The target is a STAS-like domain-containing protein from a Hyphomicrobiales bacterium.

Target sequence: MIRVLDIVPSADTTEQGLALLTHLLRGLRQEGDVVISFDGLRTATPSFVNASFVELLRDYPLEEIKRRVKVVKSTRLINEVIKERLFREAKLRAA

Starting minibinder sequence: MITKKEAKKIANKVIEKAKQLKNKDEKIVFVYKFLAAVIPYISEEIFDVMEKEFRKFIKELRKQ

This is the structural model for those sequences.
Amino acid sequence: MIRVLDIVPSADTTEQGLALLTHLLRGLRQEGDVVISFDGLRTATPSFVNASFVELLRDYPLEEIKRRVKVVKSTRLINEVIKERLFREAKLRAA
Amino acid sequence: MITKKEAKKIANKVIEKAKQLKNKDEKIVFVYKFLAAVIPYISEEIFDVMEKEFRKFIKELRKQ
């Protein structure tokens, strides 16, 4: 399990998102699911989400990301930013 | 494929290149973009060695 606050002090910036991305990519290289905890966070910015979750689309198709990347201890606001940015970018790349 | 010593040397060379950039944010982005790019080619041990060096560098940057 990856805890976002164990890696970065907040979910606000592109550099923070890139730090999370390296752990997501390491986890996805393995078999099985990658579990990410947003425990202690109420929000995440589009910049953070773009640099972390959305960037996974360079290496993994959307359906694999949806199946293997499990977000836990999150908020509705965080989940909606992740979902909106990820699905929007996947649609743009498929067109 | 590479040793821990070689990984540390590579990470420090990446840090030296990052120091040539204009600001703290660009330096941090540079080292993490490198780490993301090499993940398919390195072991978990080597990832830990390189990330440790980059986090140490970032901690030093943030003291400035």

Every structure and every effect on binding described here comes from computation, with no experiment behind it.

For the I42V mutant, predicted affinity for the target falls relative to the starting design. I42 sits in a binder loop and hydrogen-bonds to target R29 through its backbone. Valine has the same backbone, yet the mutant cannot be placed on the target with confidence. The contact alone doesn't explain this, though isoleucine's extra carbon may help hold the loop in shape.

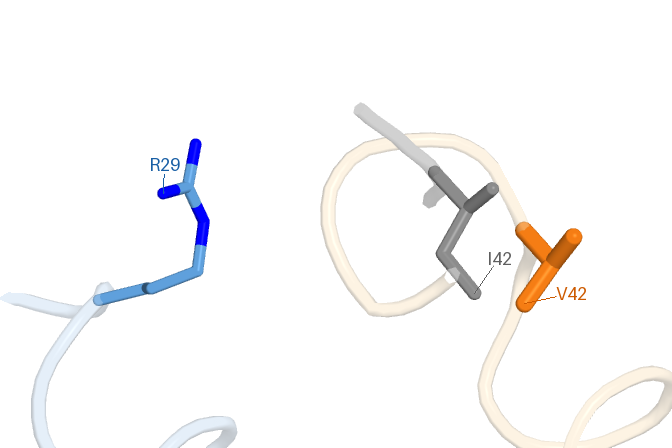
Binder mutation I42V, with the old side chain in gray, the new one in orange and target R29 in blue. Here and below, any dashes link polar atoms that lie close in one sampled model; a bond that most other predictions lack is treated as absent in the text.

Were the binder to take on E51Q instead, the expected result would be a loss of binding. E51, on binder helix 3, lies against target H23 and hydrogen-bonds to it. With glutamine there is no reliable model of the complex. Glutamine is about the same size and can still form hydrogen bonds, so I suspect the negative charge matters beside this histidine.

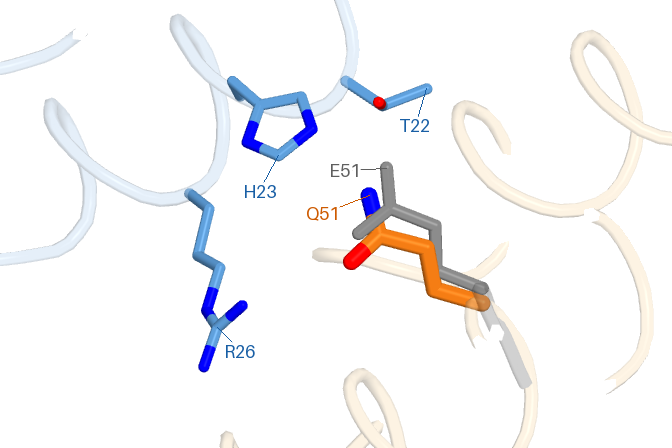
E51Q on the binder, shown with target T22, H23 and R26.

I'd call D48Y a predicted loser for binding the target. D48, also on helix 3, forms a salt bridge with target R26. A bulky, neutral tyrosine cannot pair charges with arginine, which is a plausible cause, although the mutant's bound position is too uncertain to show where the ring goes.

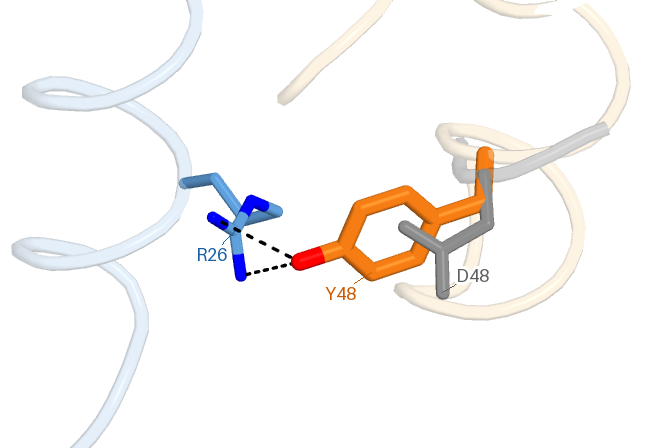
Binder mutation D48Y beside target R26.

The computed consequence of I39R is weakened binding. On binder helix 2, I39 rests against target T22 and L25, while its backbone hydrogen-bonds to target R29. No convincing complex emerges with arginine. A long, charged side chain is probably a poor substitute where isoleucine covers a largely nonpolar patch.

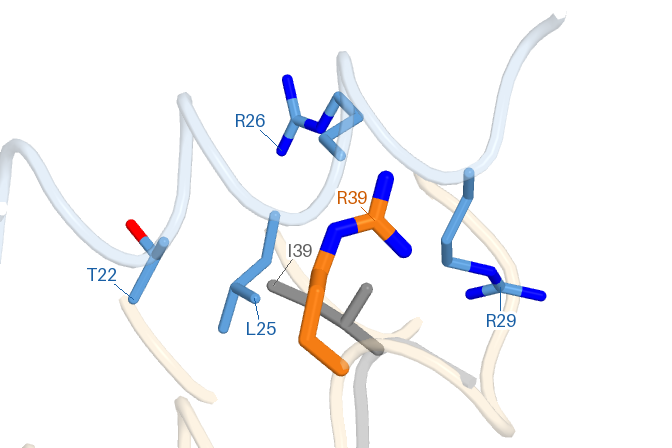
The binder's I39R site with target T22, L25, R26 and R29.

V29Y gives a worse binder in the prediction. Binder V29, on helix 2, nestles against target E15 and L18, and the tyrosine mutant has no dependable placement. My guess is that the ring is too large for a spot that accommodates a small branched side chain.

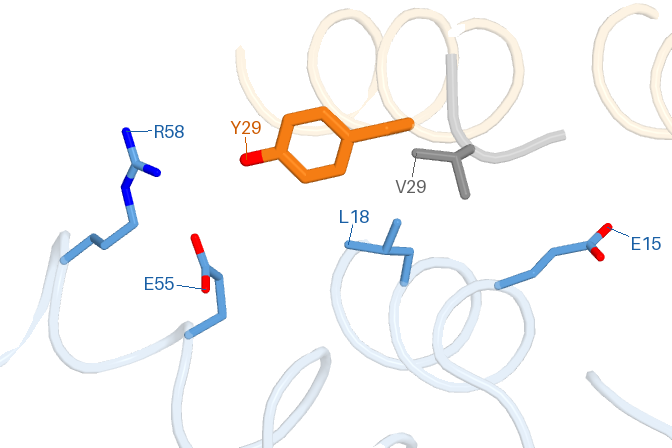
V29Y on the binder, with target E15, L18, E55 and R58.

Following S43E, this binder is expected to hold the target about as tightly as the starting design. Serine at this loop position only grazes target R29, and glutamate does the same. A negative charge near an arginine apparently earns little unless the side chains actually engage. The mutation is not kept, and the starting sequence remains the best design so far.

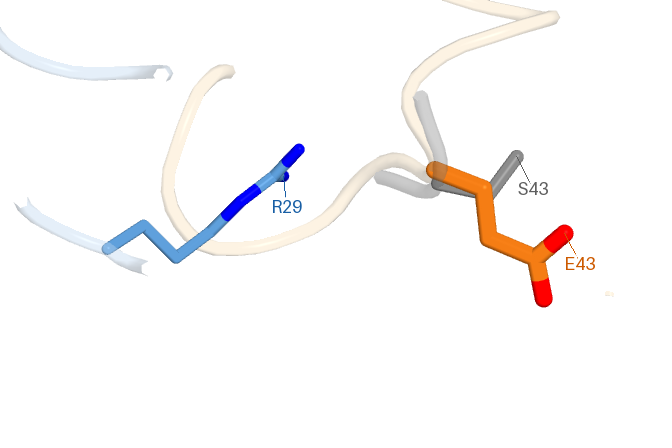
Binder mutation S43E and target R29.

For the E44K mutant, modelled affinity drops below that of the best design so far. E44, on binder helix 3, leans on target R26 and hydrogen-bonds to target Q30. Lysine leaves the binding mode unresolved. It puts a positive charge near target R26 and R29, so repulsion is a reasonable explanation.

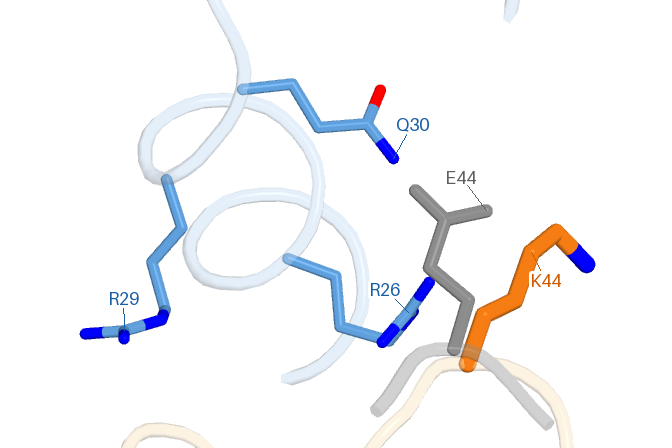
E44K on the binder, shown with target R26, R29 and Q30.

If the binder took on F47W, the predicted result would be weaker binding. F47 extends from helix 3 to cover target T22, H23 and R26. Tryptophan is aromatic too, but it yields no trustworthy bound structure, which suggests that the larger double ring does not fit the space phenylalanine occupies.

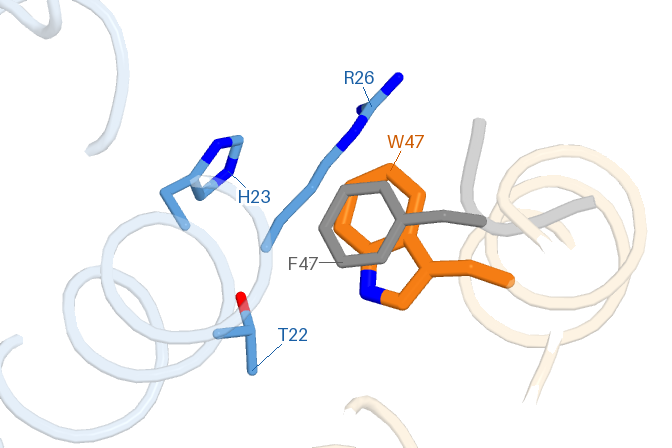
The binder's F47W site with target T22, H23 and R26.

I'd call V29I a winner for predicted binding. Isoleucine touches the same target residues as valine, E15 and L18, while nearby binder Y32 loses its contact with target T22. Those contacts don't explain the gain by themselves. One extra carbon may fill the space more snugly without the bulk of tyrosine. V29I is carried forward as the best design so far.

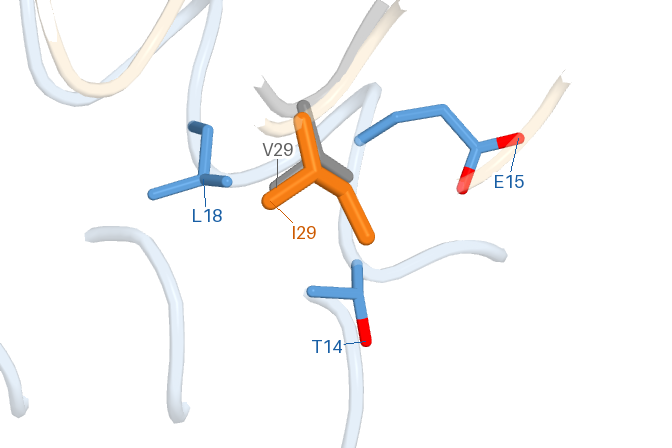
Binder mutation V29I with target T14, E15 and L18.

The modelled consequence of adding E44D is greatly strengthened binding. In the V29I background, binder E44 lies against target R26, forms salt bridges with target R26 and R29, and hydrogen-bonds to target Q30. Aspartate gives up the R26 salt bridge but keeps the rest, and binder I39 now also presses against target R29.

The shorter acid may let the surfaces settle closer while retaining the negative charge that lysine reversed. Notice that a design can lose a salt bridge and still improve. E44D joins V29I in the best design so far.

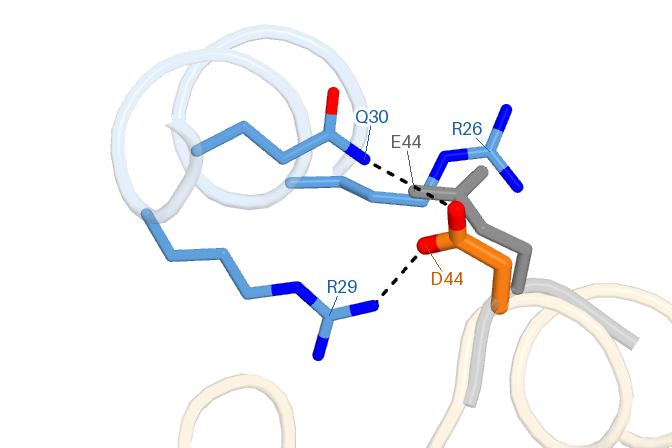
E44D on the binder, shown with target R26, R29 and Q30.

I42V, tried again on this double mutant, gives a far worse binder by prediction. Binder I42 still makes its backbone hydrogen bond to target R29, and valine again leaves no credible docked arrangement. Getting a loss in both backgrounds strengthens my suspicion that the isoleucine side chain supports the loop.

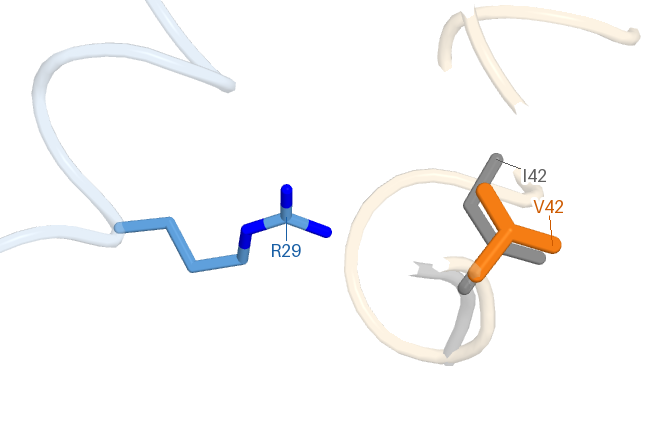
The binder's I42V site beside target R29.

Following K33R, the binder is predicted to grip the target more tightly than the best design so far. At this helix 2 position, lysine and arginine both lie against target L18, and no new salt bridge appears, so the contacts leave the cause open. Arginine's longer reach and flat guanidinium group may cover the leucine better. K33R is kept alongside V29I and E44D.

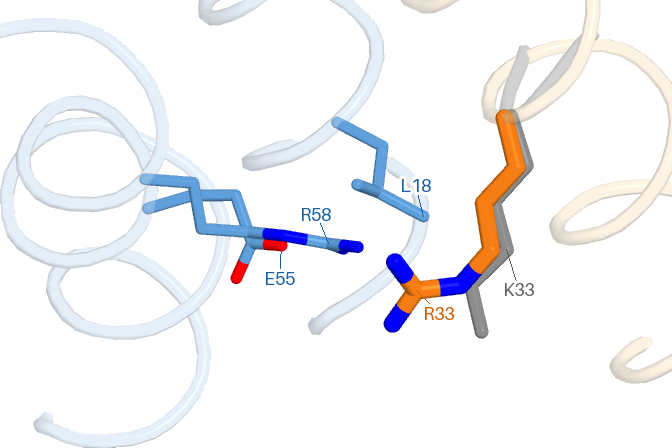
Binder mutation K33R with target L18, E55 and R58.

For the Y32T mutant, computed affinity falls sharply relative to that triple mutant. Y32, on binder helix 2, spreads its ring over target L18 and A19, and with threonine the complex can no longer be modelled with confidence. Threonine is probably too small to cover this nonpolar surface, and its beta-branching is also unfavorable in a helix.

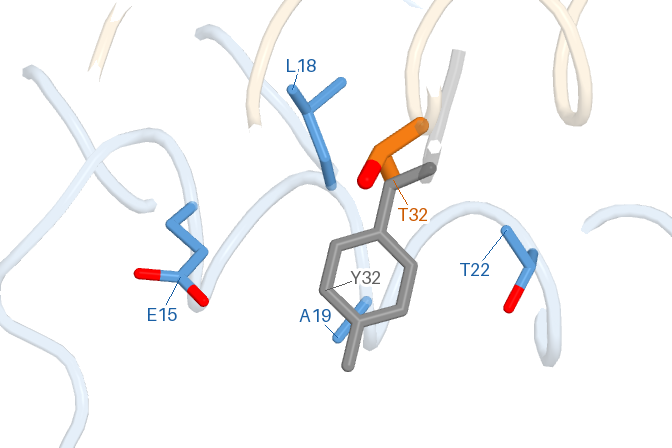
Y32T on the binder, with target E15, L18, A19 and T22.

Were the binder to take on R55W, the prediction is a large loss of binding. Binder R55 reaches from helix 3 to hydrogen-bond with the backbone of target I7. How the tryptophan mutant would sit on the target is unclear. Tryptophan has a hydrogen-bond donor, but its rigid ring likely cannot deliver it where the long, flexible arginine can.

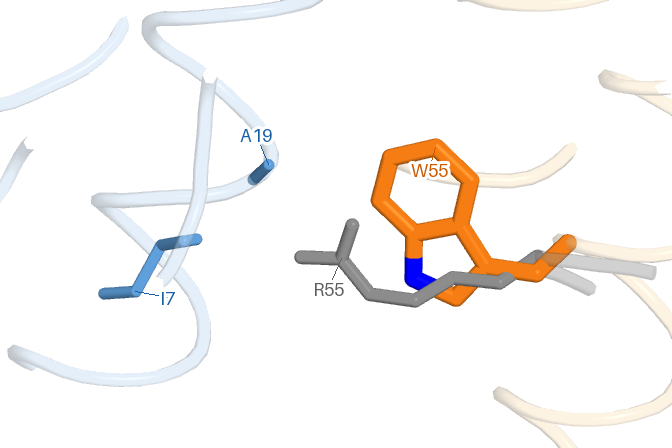
The binder's R55W site with target I7 and A19.

I'd call R33S a heavy loser for predicted binding. Binder R33 lies against target L18, which serine hardly reaches. Binder I29 also loses a contact it has by now made with target T14, and although binder E51 regains its packing against target H23, that evidently doesn't compensate. Taken with K33R, this suggests that position 33 needs a long side chain to cover the leucine. Arginine stays.

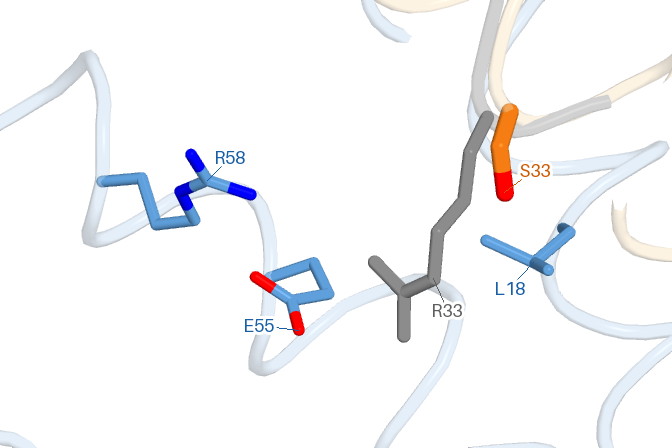
Binder mutation R33S with target L18, E55 and R58.

The expected consequence of I29V, which restores the starting residue, is weakened binding. In the best design so far, binder I29 touches target T14, E15 and L18, whereas valine reaches only L18. Isoleucine therefore still contributes with D44 and R33 in place, probably through its extra reach, and it is retained.

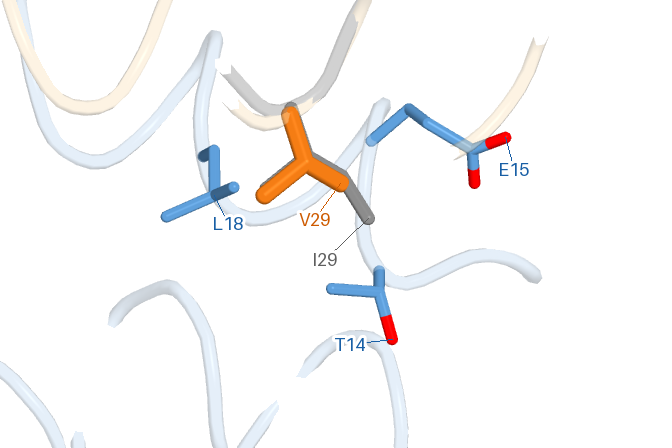
I29V on the binder, shown with target T14, E15 and L18.

The best design overall carries V29I, K33R and E44D. Its interface is modelled with confidence, and it is predicted to bind far better than the starting design.

Final sequence: MITKKEAKKIANKVIEKAKQLKNKDEKIIFVYRFLAAVIPYISDEIFDVMEKEFRKFIKELRKQ

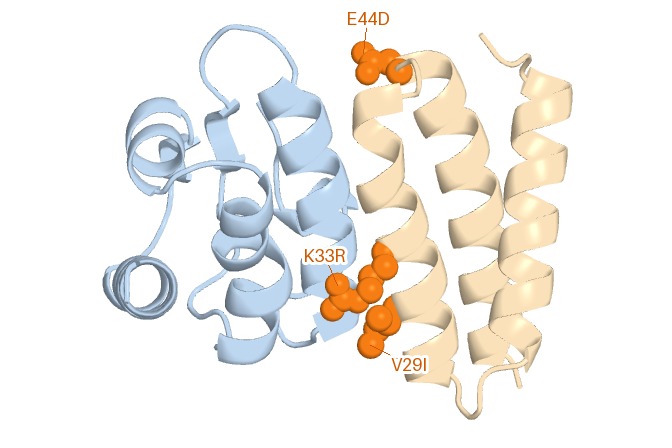
The whole final complex, with the target in pale blue, the binder in pale orange and the side chains changed by V29I, K33R and E44D as orange spheres.

The predictions favor a binder that covers the target's helical surface with closely fitted side chains. On binder helix 2, that means isoleucine at 29 against target T14, E15 and L18, an aromatic ring at 32 over target L18 and A19, and a long side chain at 33, with arginine the best of those tried. Position 39 favors nonpolar isoleucine, which ends up against target L25, R26 and R29. In the loop, I42 is preferred even though its hydrogen bond uses only the backbone.

On binder helix 3, the predictions favor phenylalanine at 47 over target T22, H23 and R26, with charged residues around it. These are a short acid at 44 for target R29, an acid at 48 for target R26, glutamate at 51 for target H23, and arginine at 55 for the backbone of target I7.

Going by these predictions, I'd avoid positive charge at binder positions 39 and 44, neutral replacements for the acids at 48 and 51, oversized rings at 29, 47 and 55, and smaller side chains at 29, 32, 33 and 42. Every modelled gain here keeps a residue's chemistry and adjusts its length or shape, but I42V and F47W show that such conservative changes still need checking one at a time.